# Antibody Fv design against a Companilactobacillus futsaii helix-turn-helix transcriptional regulator

Target sequence: MCENNKLEIAVKIFKIREKLGWTRSKLAQEANVLESTVVEIESGNNINIETLSKLATAMGKKVTINIE

Starting Fv, with each chain numbered sequentially: VH: QVQLVQSGAEVKKPGSSVKVSCKASGGLSNIPRLGWVRQAPGQGLEWVGSVSRNYGGPNYARKFQGRVTITADKSSNIAYMELTSLRFEDTAVYYCARSGDDDDDDDDNFNLFAFDVWGQGTTVTVSS VL: QSALTQPPSASGSPGQSVTISCTGTYNDVGDLSLMSWYQQHAGKVPKLMIFEDSKRASGVPDRFSGSKSGNTASLTVSGLQAEDEADYYCSSFNLVSQVRVFGGGTKLTVL

A model of the two together, with the target as the first chain:
Amino acid sequence: MCENNKLEIAVKIFKIREKLGWTRSKLAQEANVLESTVVEIESGNNINIETLSKLATAMGKKVTINIE
Amino acid sequence: QVQLVQSGAEVKKPGSSVKVSCKASGGLSNIPRLGWVRQAPGQGLEWVGSVSRNYGGPNYARKFQGRVTITADKSSNIAYMELTSLRFEDTAVYYCARSGDDDDDDDDNFNLFAFDVWGQGTTVTVSS
Amino acid sequence: QSALTQPPSASGSPGQSVTISCTGTYNDVGDLSLMSWYQQHAGKVPKLMIFEDSKRASGVPDRFSGSKSGNTASLTVSGLQAEDEADYYCSSFNLVSQVRVFGGGTKLTVL
Repeated sequence: MCENNKLEIAVKIFKIREKLGWTRSKLAQEANVLESTVVEIESGNNINIETLSKLATAMGKKVTINIE
Repeated sequence: QVQLVQSGAEVKKPGSSVKVSCKASGGLSNIPRLGWVRQAPGQGLEWVGSVSRNYGGPNYARKFQGRVTITADKSSNIAYMELTSLRFEDTAVYYCARSGDDDDDDDDNFNLFAFDVWGQGTTVTVSS
Repeated sequence: QSALTQPPSASGSPGQSVTISCTGTYNDVGDLSLMSWYQQHAGKVPKLMIFEDSKRASGVPDRFSGSKSGNTASLTVSGLQAEDEADYYCSSFNLVSQVRVFGGGTKLTVL
């Protein structure tokens, strides 16, 4: 379901950042986005592929999309 | 395999301060977040605050803001909770607790948002 | 700070199912928060049962299940056993503020 996917994405970004030991501010700096953007993504708000790609790349990850 | 061992019981007077320690036997660097939860006699659990291993800002419950400081020292593997201006209602058992396990490669089992390992508790009694 | 409301007590006979509710008074439950549930036997430290709304912690029997709908989280204990008699607490973690709140607790009695 769309709401489950959005929460799953939010939780995954949050977990990856915390595993790195990064603050939201550090992630925002590395990804060249506002800290408020990190907060939105990590709470399931305003999720979009462009922002996800910036955050993932900053953390050494890649976004892949599968439609089944 | 983290164990959290807390300092011993404290008896304090109103207006004084207490600093409770929590030593992580597996090391603090493997603990993404460490929190403090208290329980007054016969009462429920109450969150005091938490700190992440990045030290980028502890989060405190509003009622404790200004009176509590939560810190962690990775070199000694000891975390601390200091509560100042003690009141009678601060009498409680204070627990430290871990959120998440950095050694888990499966992100689905990484429970960052819950306390999965608890210390034995430290009784703080505020008495005249 | 908002409170999570739990019934103060619940009971059931061995083999029955019991559901404990946990309702937020505003922004404490729902899409912005992740719920967890803790069991506490008398005189013992709390034990994590459920995290991230519905995931069972390691070693927790599958007769414990968690769910969340709207502003209410629920813990269901099926196949009730004597050792399930304990206090149960829900807790929310807000994904925006990173603030945690505990419910007032429910004393579960096995009859």

All structures and changes in binding described here come from prediction, not measurement.

## Light-chain CDR3 and target Arg24

The variant bearing light-chain Gln98Glu is predicted to outperform the starting design. The glutamine in CDR3 rests against target Phe14 and Arg24. Glutamate, nearly identical in shape, keeps the Phe14 contact and forms a salt bridge with Arg24, which apparently outweighs the nearby negative charge of target Glu18. This variant becomes the working design.

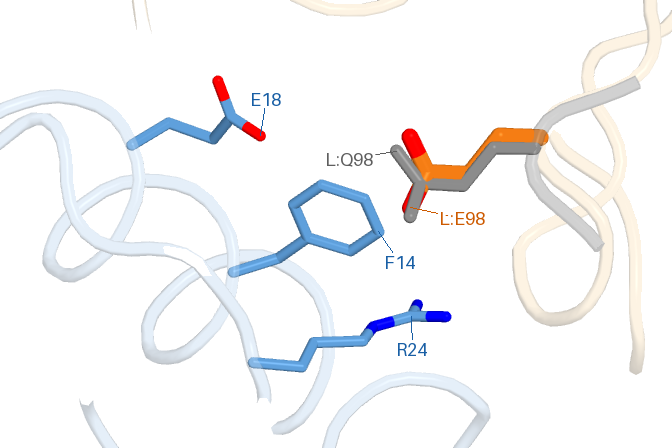
Light-chain Gln98Glu with target Phe14, Glu18 and Arg24, showing the old side chain in gray, the new one in orange and target residues in blue. These views use one predicted model apiece and draw its polar contacts as dashes; the text goes by what most predictions agree on, which may be fewer bonds.

## Target Glu18, the adjoining loop and the helix face

Heavy-chain Arg33Val/Ser52Arg/Tyr55His seems to hurt predicted binding. Valine gives up the CDR1 salt bridge to target Glu18. Arg52 in CDR2 supplies another, replacing serine's hydrogen bond, but sits near the positive target Arg17, while His55 only grazes the target. Neighboring Arg53 and Asn54 lose hydrogen bonds, so relocating the arginine may unsettle CDR2.

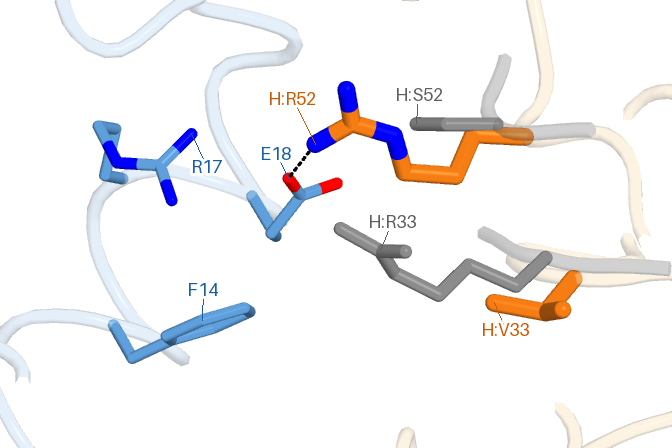
Heavy-chain Ser52Arg and Arg33Val with target Phe14, Arg17 and Glu18.

With heavy-chain Ser52Gly/Asp102Glu and light-chain Leu34Tyr, the Fv is expected to bind much less strongly. The complex cannot be modelled reliably, so the new contacts are unknown. Glycine removes the hydroxyl that bonds to target Glu18, and glutamate lengthens a side chain near target Lys19. Tyrosine may be too bulky where Leu34 meets target Leu7 and Val11.

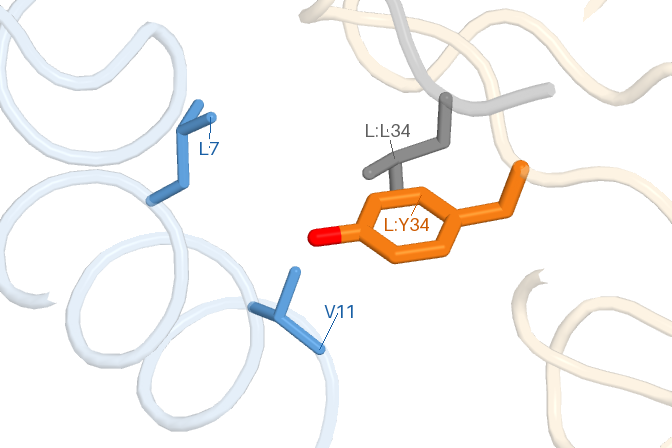
Light-chain Leu34Tyr with target Leu7 and Val11.

Under heavy-chain Asn54Leu/Phe110Leu and light-chain Asp31Tyr, predicted affinity moves downward. Asn54 hydrogen-bonds to target Glu18 and the Trp22 backbone while lying along the Gly21–Thr23 loop. Leucine cannot make those side-chain bonds and touches only Gly21. In CDR3, Leu110 keeps a backbone bond to target Lys15 but loses phenylalanine's packing against Lys15 and Lys19. Tyr31 removes a like charge near target Glu3 and bonds to the Gly44 backbone, evidently without making up the difference.

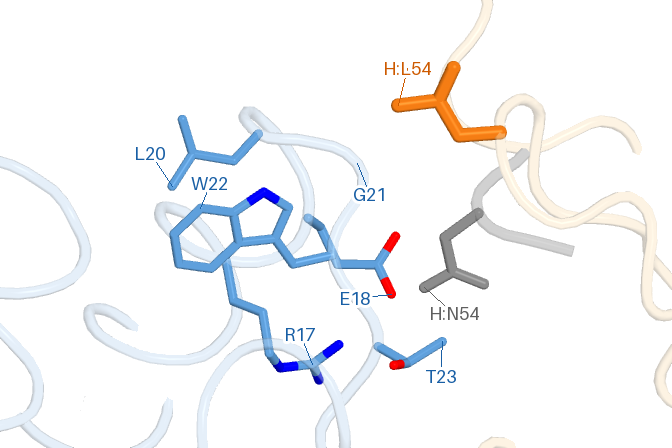
Heavy-chain Asn54Leu with target Glu18, Gly21, Trp22 and Thr23.

The set of heavy-chain Arg33Val and light-chain Phe93Gly/Leu95Met ranks far below the working design in predicted binding. No dependable binding mode emerges. The mutations remove the Arg33 salt bridge to target Glu18 and alter two CDR3 side chains that cover target Phe14. Losing an entire ring at position 93 could leave a cavity, though its share of the decline is unknown.

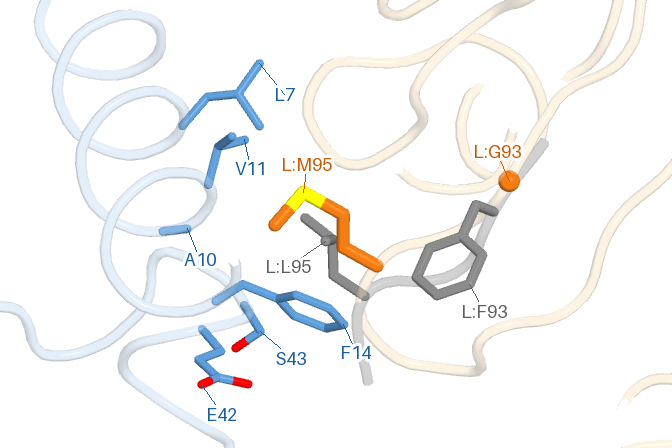
Light-chain Leu95Met and Phe93Gly with target Val11, Phe14 and Ser43.

The variant bearing heavy-chain Asn54Phe/Phe110Leu and light-chain Gly30Arg is predicted to fall well short of the working design. Arg30 in CDR1 adds a salt bridge to target Glu3. However, Phe54 leans on target Glu18 and Gly21 without asparagine's hydrogen bonds, Arg53 loses its bonds to the target backbone, and Leu110 only brushes target Lys15 and Lys19. A peripheral charge pair seems a poor exchange for these contacts.

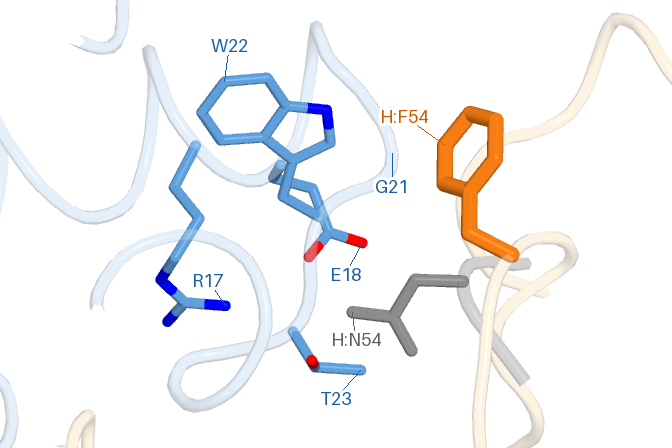
Heavy-chain Asn54Phe with target Glu18, Gly21, Trp22 and Thr23.

## Heavy-chain CDR3 along target Lys15 and Lys19

Heavy-chain Phe110Trp/Phe113Tyr with light-chain Phe93Leu seems to hurt predicted binding badly. The Fv cannot be placed on the target with confidence. The original rings cover one helix face: Phe110 meets target Lys15 and Lys19, Phe113 meets Val11, Phe14 and Lys15, and Phe93 meets Phe14. A larger ring, an added hydroxyl or a smaller side chain could each spoil that fit.

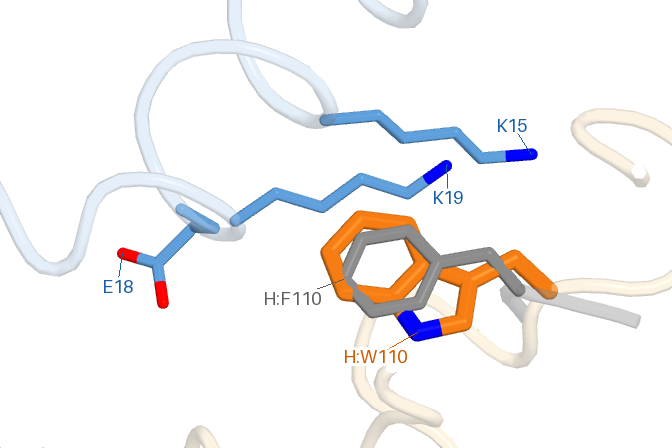
Heavy-chain Phe110Trp with target Lys15, Glu18 and Lys19.

Given heavy-chain Asn54Leu/Phe110Leu and light-chain Asp31Gly, the Fv is expected to bind less strongly. Leu54 touches target Glu18 and Gly21 without hydrogen bonding, and Leu110 retains only its backbone bond to target Lys15. Glycine removes the charge near target Glu3. Since tyrosine and glycine at position 31 give similar outcomes, the shared heavy-chain pair is the likelier cause.

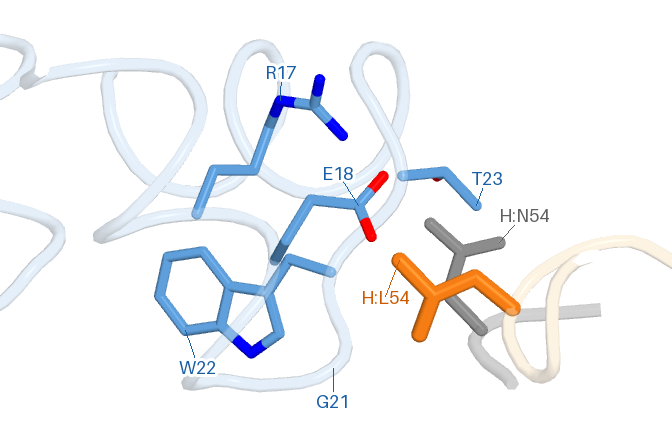
Heavy-chain Asn54Leu with target Arg17, Glu18, Gly21, Trp22 and Thr23.

Under heavy-chain Pro32Leu/Tyr55His/Phe110Leu, predicted affinity moves upward. Proline in CDR1 hardly reaches target Glu18, whereas Leu32 lies against Lys19. Leu110 now keeps both the backbone bond and the packing against target Lys15 and Lys19, whose long carbon chains suit nonpolar partners. His55 makes no lasting contact, and Asp108 gains a salt bridge to target Lys12.

No single mutation can take the credit, but Leu110 is tolerated here with Asn54 intact, which points toward position 54 in the earlier losses. All three mutations enter the working design.

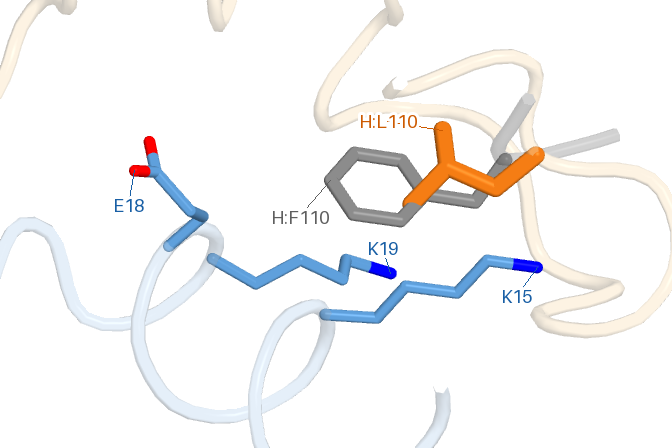
Heavy-chain Phe110Leu with target Lys15, Glu18 and Lys19.

## Target Phe14 and its surroundings

Light-chain Asp31Arg/Leu95Phe/Glu98Trp stands far below the working design in predicted binding. Arg31 pairs with target Glu3 and hydrogen-bonds to Asn45, but Trp98 forfeits the salt bridge to target Arg24. Phe95 shifts from target Ser43 toward Ala10 and Val11 and loses its backbone bond to Arg24. Heavy-chain Arg33 and Ser52 also release target Glu18, suggesting that the bulkier rings displace the Fv.

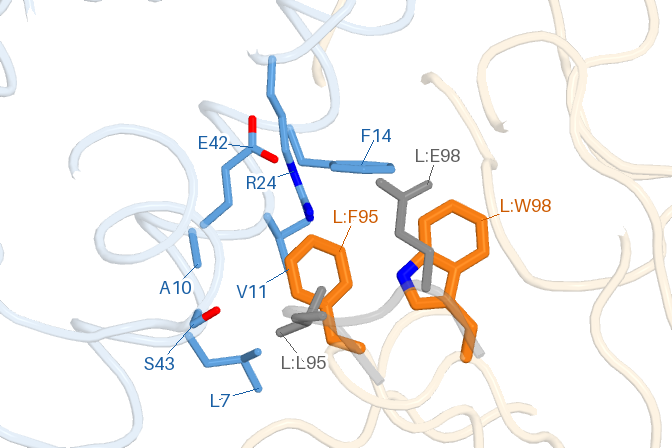
Light-chain Leu95Phe and Glu98Trp with target Ala10, Val11, Phe14, Arg24 and Ser43.

The variant bearing heavy-chain Leu32Trp/Phe113Tyr and light-chain Asp31Ser is predicted to underperform the working design by a wide margin. Trp32 still meets target Lys19, and Ser31 skims target Glu3. Tyr113 loses phenylalanine's contacts with target Val11, Phe14 and Lys15, while heavy-chain hydrogen bonds to Glu18 and Lys19 disappear. Both variants containing Tyr113 fare badly, consistent with a hydroxyl being unwelcome on this nonpolar patch.

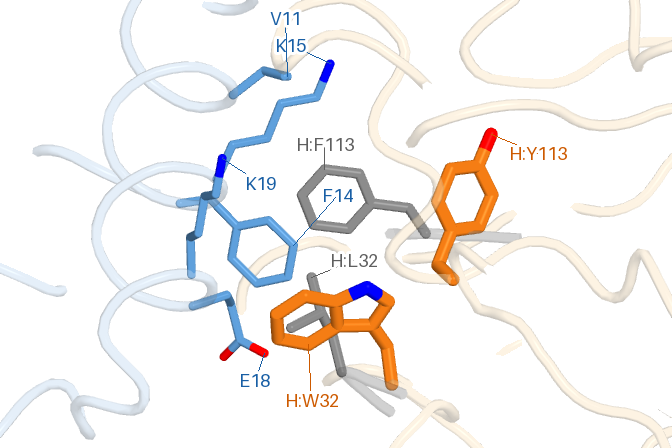
Heavy-chain Leu32Trp and Phe113Tyr with target Val11, Phe14, Lys15, Glu18 and Lys19.

Heavy-chain Arg53Asn/Leu110Asp with light-chain Leu34Phe seems to weaken predicted binding sharply. Asn53 loses arginine's bond to the target Lys19 backbone, and Phe34 keeps target Val11 but leaves Leu7. Aspartate might seem a natural partner for lysines, yet Asp110 loses contact with the target, and the salt bridges from Asp107 and Asp108 go too. Position 110 probably needs to cover the lysines' carbon chains more than match their charge.

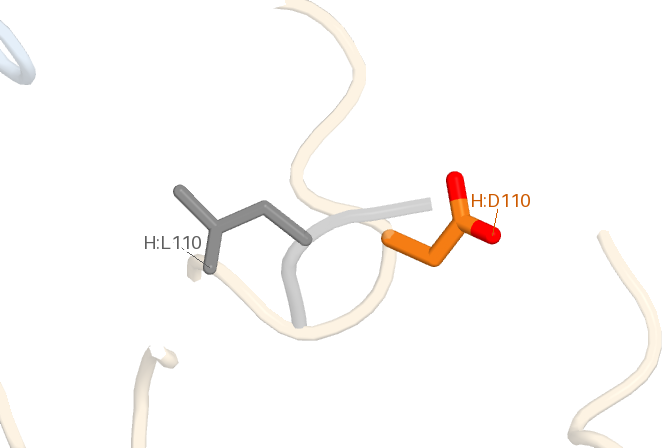
Heavy-chain Leu110Asp, with the old binder overlaid on the new pose and no target residue near enough to draw.

With light-chain Leu95Phe alone, the Fv is expected to bind much less strongly. Leucine fits between target Phe14 and Ser43. The ring keeps Phe14 and the backbone bond to Arg24 but leaves Ser43 for Ala10 and Val11. Nearby light-chain contacts rearrange, with Leu34 losing target Leu7 and Val96 losing target Val39. This single mutation suggests that shape matters more here than extra hydrophobic surface.

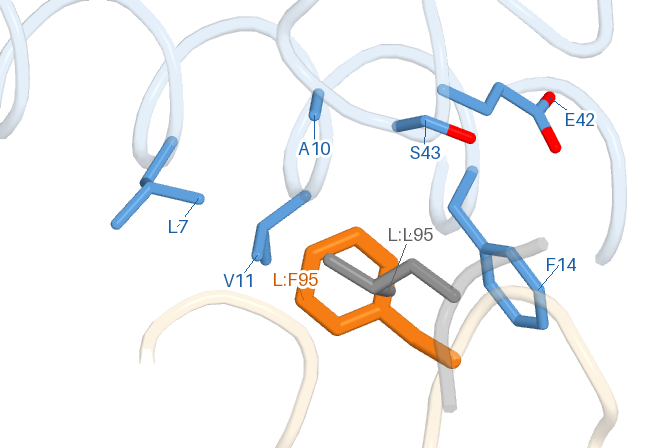
Light-chain Leu95Phe with target Ala10, Val11, Phe14 and Ser43.

Under heavy-chain Arg53Phe and light-chain Asp31Ser/Phe93Ile, predicted affinity drops. Phe53 cannot replace the bond to the target Lys19 backbone, Ile93 no longer reaches target Phe14, and Ser31 makes only glancing contact. Heavy-chain His55 gains a hydrogen bond to target Glu18, but heavy-chain Phe113 leaves target Val11 and light-chain Glu98 loses its salt bridge. The Phe93 ring may help hold these neighbors in position.

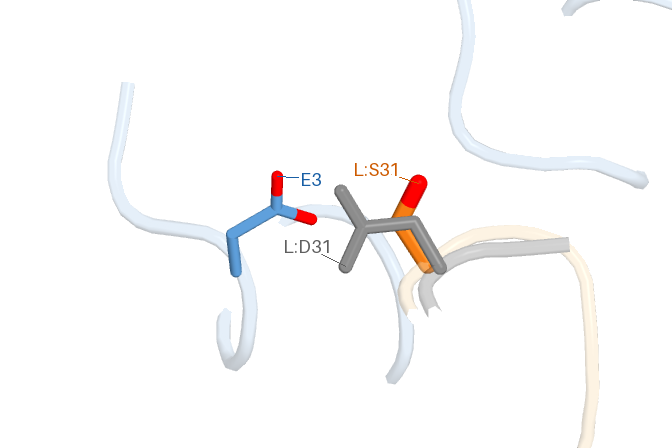
Light-chain Asp31Ser with target Glu3.

## Charged partners of the target helix

The heavy-chain set Ser52Arg/His55Arg/Asp107Ile ranks above the working design in predicted binding. Ile107 in CDR3 gives up a salt bridge to target Lys19, keeps the backbone bond to Lys15, and nestles against Lys15, Ile16 and Lys19. Asp102 takes over the salt bridge and adds a backbone bond to Lys19, so nonpolar contact grows while the lysine stays paired.

Arg52 loses serine's bond to target Glu18 and has no lasting contact, and Arg55 just grazes target Thr23. Ile107 is thus the most plausible contributor, although it is not tested alone. All three mutations join the working design.

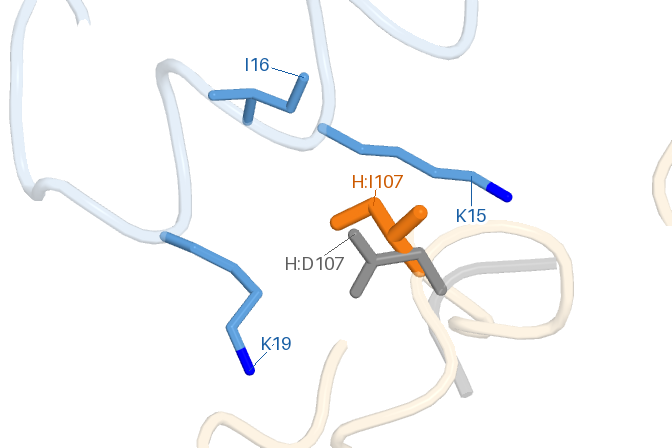
Heavy-chain Asp107Ile with target Lys15, Ile16 and Lys19.

The variant bearing light-chain Glu52Asp is predicted to do far worse than the working design. The shorter CDR2 side chain still forms a salt bridge with target Lys15. Heavy-chain Asp108 loses its backbone bond to that lysine, while heavy-chain Asp105 gains a bridge to target Lys19. The shorter reach may reposition Lys15, but the contacts do not explain so large a decline.

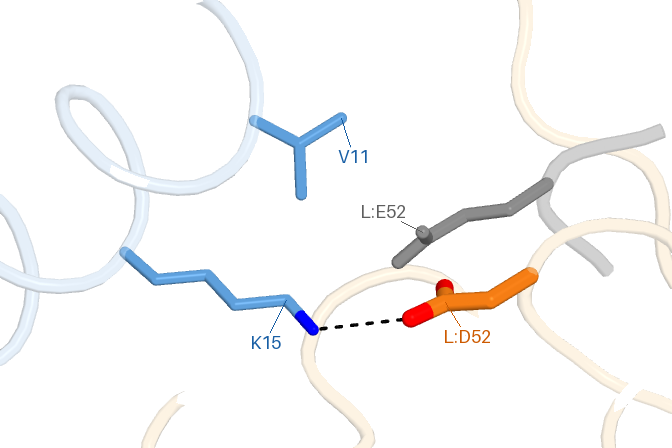
Light-chain Glu52Asp with target Val11 and Lys15.

## Heavy-chain CDR2 and the Gly21–Thr23 loop

Heavy-chain Asn54Lys/Asp102Thr/Asn109Leu seems to hurt predicted binding severely. Despite its complementary charge, Lys54 does not pair with target Glu18 and touches only Gly21. Thr102 keeps the backbone bond to target Lys19 but cannot form the salt bridge, and Arg53 also lets go of Lys19. Leu109, like the asparagine, scarcely meets target Lys15. The lost polar contacts probably account for the drop.

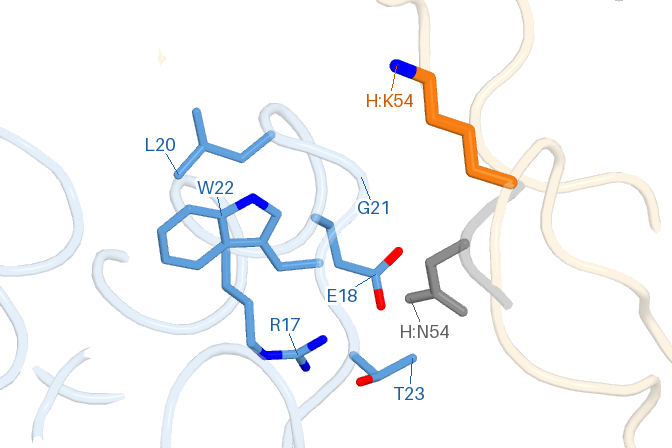
Heavy-chain Asn54Lys with target Glu18, Gly21, Trp22 and Thr23.

With heavy-chain Asn54Asp/Leu110Thr and light-chain Leu95Glu, the Fv is expected to bind far less strongly. Aspartate resembles asparagine but lacks its hydrogen-bond donor, and Asp54 retains only target Gly21. Thr110 keeps its backbone bond without covering target Lys15 and Lys19. Glu95 places a charge against target Phe14 and leaves Ser43. Heavy-chain Arg55 gains a salt bridge to target Glu18, but heavy-chain Leu112 and Phe113 lose nonpolar contacts.

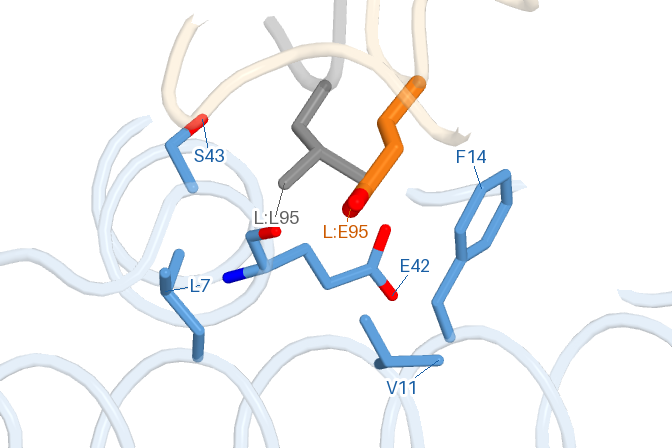
Light-chain Leu95Glu with target Val11, Phe14 and Ser43.

## What the target wants from a binder

The best design carries heavy-chain Pro32Leu/Ser52Arg/Tyr55Arg/Asp107Ile/Phe110Leu and light-chain Gln98Glu. Its interface is modelled with confidence, and its predicted binding is far better than that of the starting Fv.

Final sequence: VH: QVQLVQSGAEVKKPGSSVKVSCKASGGLSNILRLGWVRQAPGQGLEWVGSVRRNRGGPNYARKFQGRVTITADKSSNIAYMELTSLRFEDTAVYYCARSGDDDDDDIDNLNLFAFDVWGQGTTVTVSS VL: QSALTQPPSASGSPGQSVTISCTGTYNDVGDLSLMSWYQQHAGKVPKLMIFEDSKRASGVPDRFSGSKSGNTASLTVSGLQAEDEADYYCSSFNLVSEVRVFGGGTKLTVL

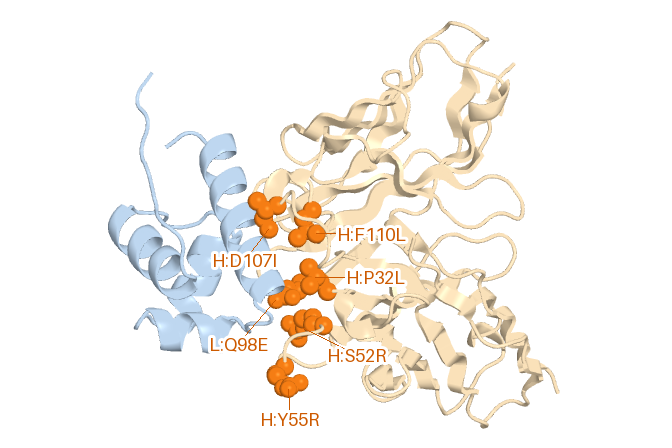
The whole final complex, with the target in pale blue, the binder in pale orange and side chains that differ from the start as orange spheres.

The predictions favor closely fitted nonpolar side chains over target Leu7, Val11 and Phe14. These come from heavy-chain Leu112 and Phe113 and light-chain Leu34, Phe93 and Leu95. Along target Lys15 and Lys19, they favor aliphatic cover from heavy-chain Leu32, Ile107 and Leu110, with acidic residues meeting the charged tips. Light-chain Glu52 pairs with target Lys15, heavy-chain Asp102 with Lys19, and heavy-chain Asp108 with Lys12.

At the edges, the favored design pairs light-chain Glu98 with target Arg24 and heavy-chain Arg33 with target Glu18. Heavy-chain Arg53 bonds to the target backbone, and the small amide of Asn54 links target Glu18 to the adjoining loop. Every variant replacing Arg33, Arg53 or Asn54 fares worse, though always alongside other mutations.

The clearest changes to avoid are phenylalanine at light-chain 95 and aspartate at light-chain 52, each predicted to weaken binding greatly on its own. Combined mutations also argue against small polar residues at heavy-chain 110, tyrosine at heavy-chain 113 and loss of the ring at light-chain 93. No variant that relieves the like charge near target Glu3 comes out ahead, so the predictions favor preserving the central fit over adding contacts at that rim.